# Substitutions in a Minibinder Against a TetR-Type Protein

## The starting design

The starting design was a 91-residue minibinder with two helices laid against its target, an HTH tetR-type domain-containing protein from Erysipelotrichaceae.

Target sequence: MAGVKNNRRVQYTKQVIKQSFLKILEEKDISKVSVKEICELADVNRGTFYLHYQDSNDLFNQIEDELIASVMPILQIEGEGFIHVWLSKLIHLLNENRTVSRIILTDYQNSRLVKNVFAEVQNMAMRDFSKDFKENDPRILNFYFVFFVQGSIGTILEWLKDDAGVSEQELTDALTKVLERISILGLKHV

Starting binder sequence: GSPPSPLAPEMKAARQELLSAAAEYQKIKQRLKDREDRRAAAAAEGGDDDDDEDEEEDEEDEREASRLLREIRRLFAELSRLREEFARALS

Predicted complex (target, then binder):
């Protein structure tokens, strides 16, 4: 009796719990969100919540894990113009998840997602920056990397708070132009 | 000299496992979304798309997606730990 219909109900229940959690997060700090509050808004009992999540922090961590799963394939894209493709897809992903993205980017130094992006981007960026800047000192290259990543995080966070009428594509193009102008200067001397 | 750090091969392996789990998770989420979109389109045209095969496939995909998400968390924690150990060994 319960098999097939039960699975569709589980998907719906998880969706409603997540939607309720994200709605509460628009107005409250995550440290002040209780399971009871989530369950009241989602109209589910706490037993049902605990079938899927240990607490509100576990729910947030699962959402962050889903973002990590979405980001990893993006960062494997290579070839000419790969930075533009990365930025386009990352900005789109973050914009689709604005509430969680603002929380993550505000406290980016403690974010599992941001730590993963740093680790992946650093390896590829160091190879390209060394060529583009004609710089072999990894200490100096690391500061170039820090500048670009932290500047990008800050710019995207500002845009997520108030886009000022700037579209996703316009933001991607602006960030790409900064990178391209630096790269063009480096390439002239190769 | 010093022998190569044993952490570098472990980091590469954990990274590849994380990449593989993430890619599989995205395929499954896309399959779930595609079936949902097909059902929504059929419902909008007045049809009934309550296919028992879709429900069984959704169940299996959801279980596998949940397993993969737990694996991603585990692999990410492992990779993060290895990266920290490698960084300390270099200082």
């Amino acid at each position: 009796m319960a098999g097939v219909k039960n699975n569709r109900r589980v998907q719906y229940t998880k969706q409603v719990i997540k939607q309720s959690f994200l709605k509460i997060l628009e107005e409250k700090d995550i440290s002040k969100v209780s399971v009871k509050e989530i369950c009241e808004l989602a109209d589910v009992n706490r037993g049902t919540f605990y079938l899927h999540y240990q607490d509100s922090n576990d729910l947030f961590n699962q959402i962050e894990d889903e973002l990590i799963a979405s980001v990893m394939p993006i960062l494997q894209i290579e070839g000419e113009g790969f930075i533009h493709v990365w930025l386009s897809k990352l900005i789109h992903l973050l914009n689709e998840n604005r509430t969680v993205s603002r929380i993550i980017l505000t406290d980016y130094q403690n974010s599992r997602l941001v730590k993963n992006v740093f680790a992946e981007v650093q390896n590829m960026a160091m190879r390209d920056f060394s060529k583009d800047f004609k710089e072999n000192d990894p200490r100096i290259l690391n500061f170039y990397f820090v500048f670009f990543v932290q500047g990008s995080i800050g710019t995207i966070l500002e845009w997520l708070k108030d886009d000022a009428g700037v579209s996703e594509q316009e933001l991607t193009d602006a960030l790409t132009k900064v990178l391209e102008r630096i790269s063009i200067l480096g390439l002239k001397h190769v | 000299g010093s022998p190569p750090s044993p952490l570098a091969p472990e980091m590469k392996a954990a990274r590849q496992e994380l990449l593989s789990a993430a890619a599989e998770y995205q395929k499954i989420k896309q399959r779930l979304k595609d079936r949902e979109d097909r059902r929504a389109a059929a419902a909008a045209e007045g049809g009934d798309d309550d296919d028992d095969e879709d429900e069984e496939e959704d169940e299996e995909d959801e279980r596998e997606a949940s397993r993969l998400l737990r694996e991603i968390r585990r692999l990410f924690a492992e990779l993060s730990r290895l990266r920290e150990e490698f960084a300390r060994a270099l200082s």

Binder helix 1 ran along the target's helical stretch from E66 to Q76. Helix 2 reached from the target's basic N-terminal region, past D65, to R112 and E120. All structures and binding changes described here were predicted by computation, not observed in experiments.

## Round 1: E45A

Binder E45, in helix 1, had no lasting contact with the target. Replacing it with alanine was predicted to be neutral, and the starting design remained the running best. A45 made no steady contact either, suggesting that the position lay outside the interface.

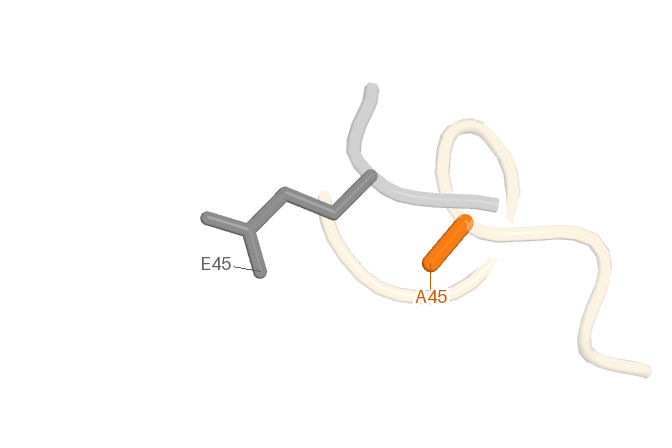
E45A, with the old side chain gray and the new one orange; target residues, blue in other close-ups, are too distant to appear. Here and below, any dashes link polar atoms that lie close in one sampled model; a bond that most other predictions lack is treated as absent in the text.

## Round 2: Q26M

In helix 1, Q26 rested against target A69 and hydrogen-bonded to its backbone and to target S70. Methionine performed comparably in silico and was not kept. M26 lay against both residues without those bonds, so nonpolar contact may have compensated for their loss.

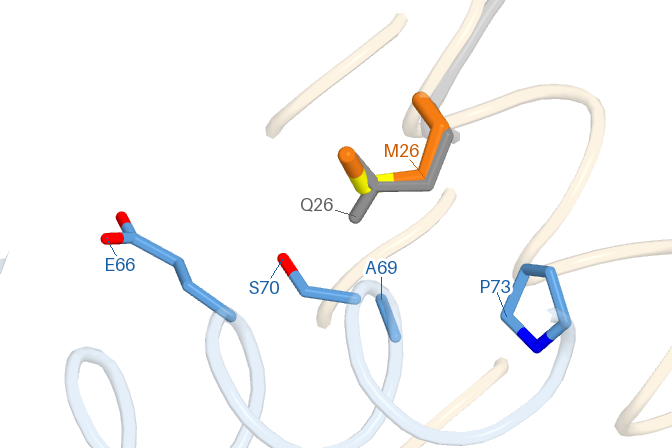
Q26M beside target E66, A69, S70 and P73.

## Round 3: E59R

E59, in helix 2, touched target N7. Reversing its charge was predicted to be neutral, leaving the running best unchanged. Arginine also touched N7, a contact that apparently tolerated either charge.

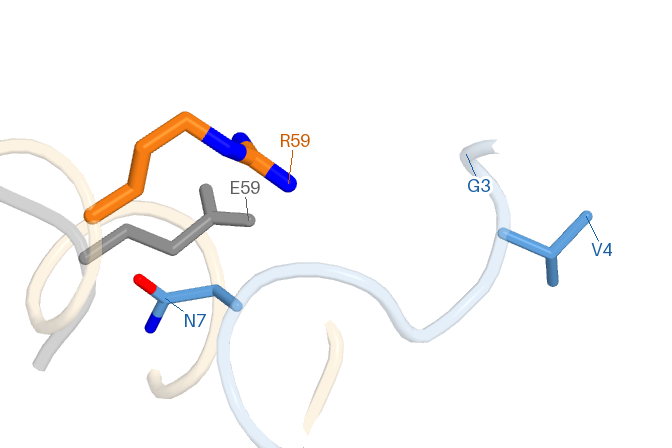
E59R with target G3, V4 and N7.

## Round 4: Q26L

Leucine replaced the glutamine that hydrogen-bonded to target A69 and S70. This design outperformed the start in silico and became the running best.

L26 contacted target A69, S70 and now P73. Binder Y25 and S66 gained hydrogen bonds to target E66 and K14, respectively. Leucine's compact, branched side chain probably suited the small alanine and proline surface; methionine, though also nonpolar, had not engaged P73.

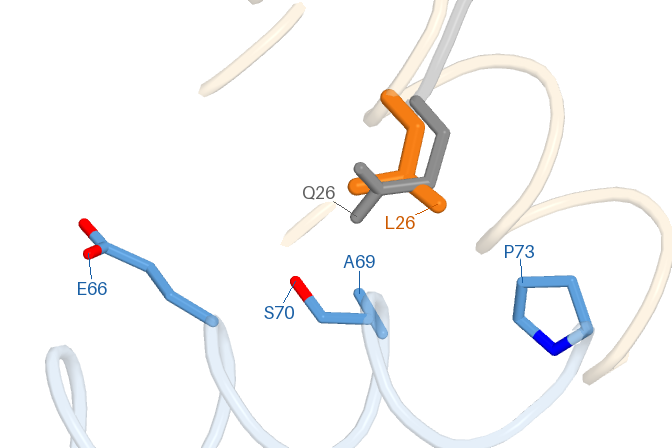
Q26L beside target E66, A69, S70 and P73.

## Round 5: A77N

A77, in helix 2, had no consistent partner on the target. Asparagine made little predicted difference and was not retained. It only grazed target R112, probably too lightly to matter.

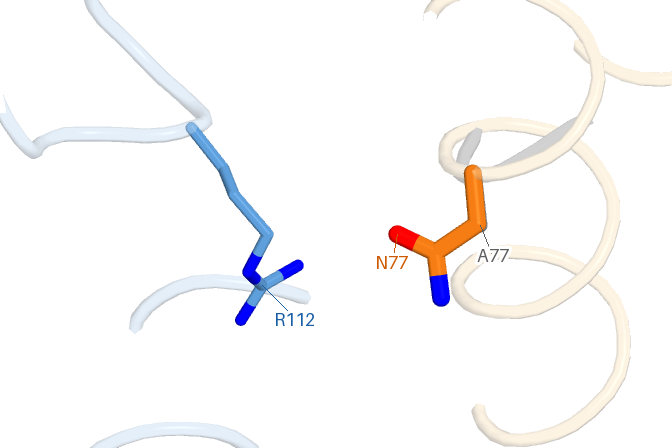
A77N near target R112.

## Round 6: R83H

R83, late in helix 2, touched target A119 and formed a salt bridge with target E120. The histidine substitution was predicted to be neutral, so arginine stayed. H83 contacted both residues and hydrogen-bonded to E120, which plausibly stood in for the salt bridge.

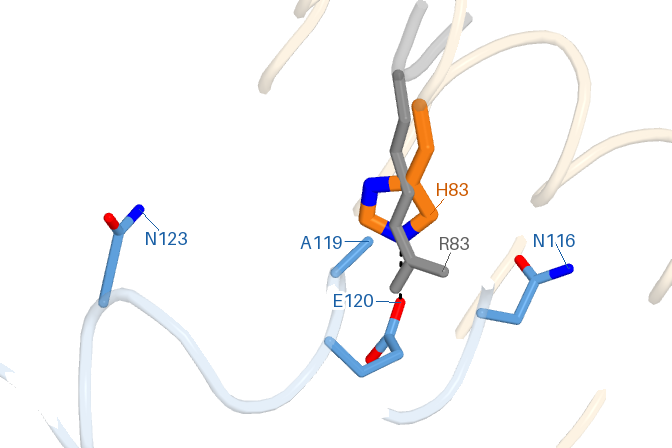
R83H with target N116, A119, E120 and N123.

## Round 7: R15K

From helix 1, R15 hydrogen-bonded to target Q76 and made a salt bridge with target E120. Lysine roughly matched the running best in silico without displacing it. K15 preserved both interactions, suggesting that either long, positive side chain could serve.

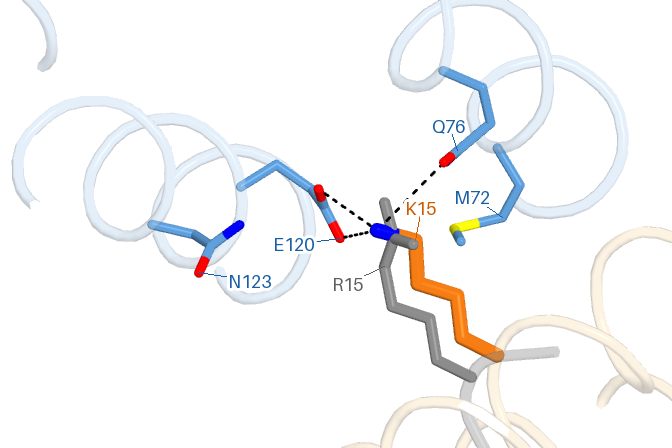
R15K with target M72, Q76, E120 and N123.

## Round 8: L26F

Phenylalanine replaced L26, which covered target A69, S70 and P73. The variant underperformed in silico, and leucine was kept.

F26 did not engage P73, and binder A22 and Y25 lost contact with target M72 and A69, respectively, although new contacts formed elsewhere. The bulky, rigid ring may have shifted how helix 1 sat.

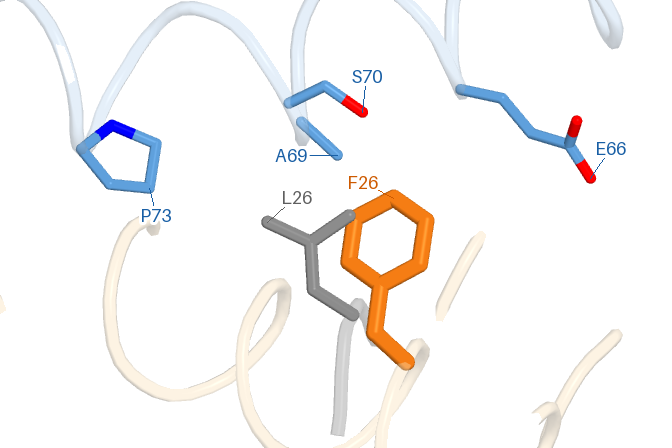
L26F beside target E66, A69, S70 and P73.

## Round 9: E59N

In the running best, binder E59 no longer had a steady target contact. Asparagine was predicted to be beneficial, and E59N was carried forward with Q26L.

N59 hydrogen-bonded to the backbone of target R8 and V10. Nearby, binder D54 gained a salt bridge with target R9, binder D58 met target Q11, and binder R39 hydrogen-bonded to target Y12. Binder Y25 lost its bond to target E66. A short amide, able to both donate and accept hydrogen bonds, probably fitted this backbone as the longer glutamate and arginine had not.

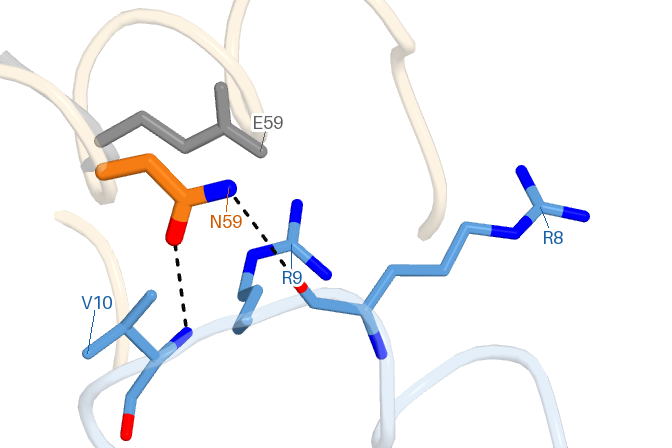
E59N with target R8, R9 and V10.

## Round 10: Y25L

The ring of Y25, in helix 1, leaned on target A69. Leucine there was predicted to be deleterious and was dropped. L25 scarcely reached A69, and a new salt bridge between binder K29 and target E66 did not make up the difference. The position seemed to need tyrosine's longer reach or broader face.

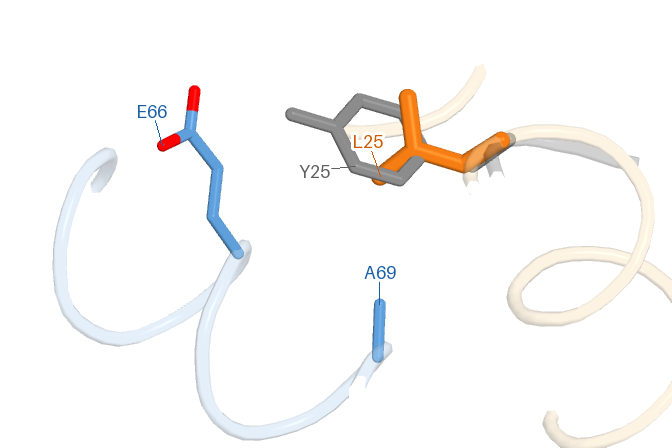
Y25L near target E66 and A69.

## Round 11: L69H

L69, in helix 2, lay against target D65 and E66. With histidine, the design underperformed by a wide margin in silico and was discarded.

The complex could not be modelled reliably, so no contacts explained the result. One possibility was that leucine fitted against the carbon portions of these acidic side chains in a way that a flat, polar ring could not.

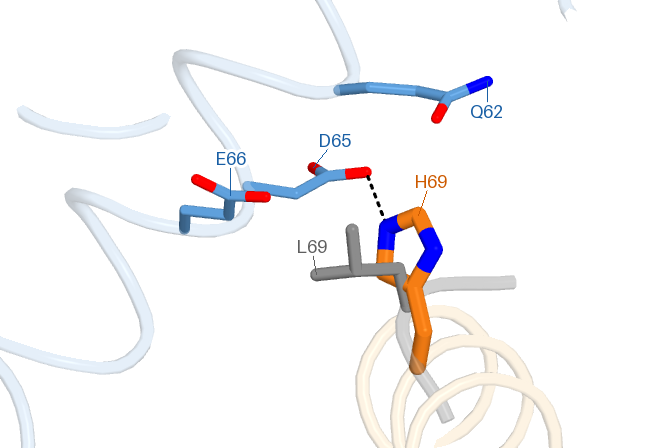
L69H with target Q62, D65 and E66.

## Round 12: L19A

L19, in helix 1, contacted target M72 and Q76. Shortening it to alanine was predicted to be neutral, and the running best stood. A19 only brushed those residues, so leucine's bulk appeared dispensable, perhaps because binder L18 and A22 also covered M72.

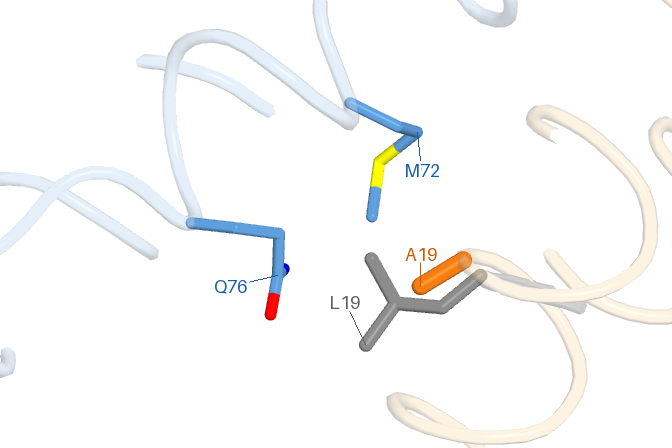
L19A near target M72 and Q76.

## Round 13: R83H

Histidine again replaced R83, the partner of target A119 and E120, now in a design containing N59. The computed effect was once more neutral, and the substitution was not adopted. As before, a hydrogen bond to E120 replaced the salt bridge, suggesting that this exchange was insensitive to the change farther along the helix.

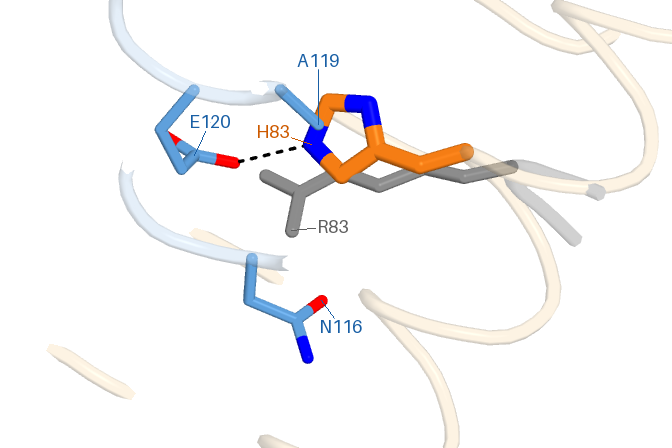
R83H with target N116, A119 and E120.

## Round 14: R73L

R73, in helix 2, formed salt bridges with target D58 and D65 and touched target N61, while sitting near the like charge of target R112. Leucine was predicted to be strongly deleterious, so arginine remained.

No dependable binding arrangement emerged for inspection. Leucine could not pair with the aspartates, and that loss likely outweighed any relief of repulsion from R112.

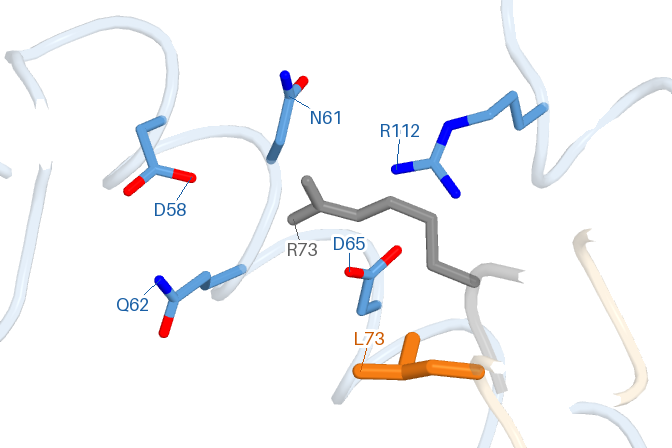
R73L with target D58, N61, Q62, D65 and R112.

## Round 15: E62D

E62, in helix 2, touched target V10 and Q11 and made a salt bridge with target K14. Aspartate came out about level in silico and was not carried forward. D62 gave up Q11 but kept V10 and the salt bridge, so the charge may have mattered more than the length.

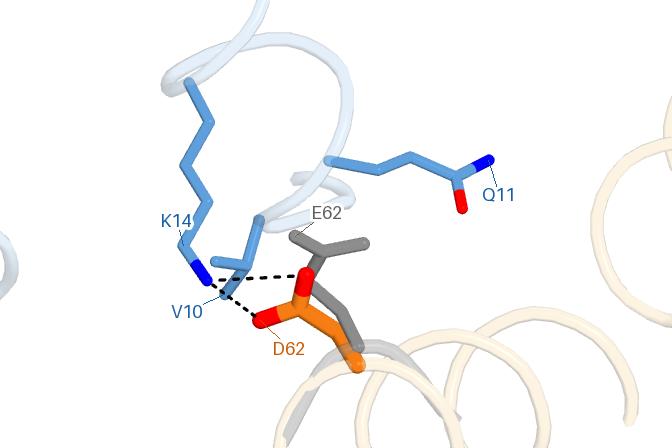
E62D with target V10, Q11 and K14.

## The final design

The overall best was the design from round 9, carrying Q26L and E59N. It far outperformed the start in silico, and its interface was predicted with confidence.

Final binder sequence: GSPPSPLAPEMKAARQELLSAAAEYLKIKQRLKDREDRRAAAAAEGGDDDDDEDEEEDNEDEREASRLLREIRRLFAELSRLREEFARALS

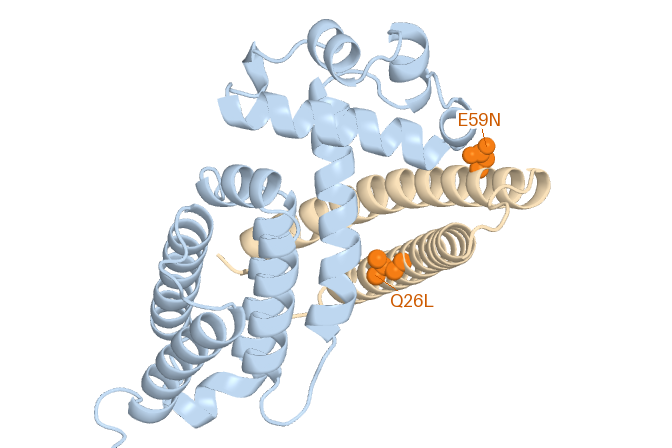
The final complex, with the target pale blue, the binder pale orange and the Q26L and E59N side chains as orange spheres.

## What this target wants from a binder

At the centre of the interface, the predictions favored leucine at binder position 69, against target D65 and E66, and arginine at 73, paired with target D58 and D65. Only one alternative was tried at each, but these gave the largest predicted losses.

Along helix 1, they favored a branched, medium-sized nonpolar side chain at 26, facing target A69, S70 and P73, with tyrosine beside it at 25. Near the target's N-terminus, they favored a short amide at binder position 59 to bond with the backbone. Around it, acidic binder residues paired with target R8, R9 and K14.

Binder positions 15, 62 and 83 accepted substitutions that kept a polar link to the same partner, and 19, 45 and 77 tolerated the changes tried. The predictions argued against phenylalanine at 26 and leucine at 25, and most strongly against histidine at 69 and leucine in place of the positive charge at 73.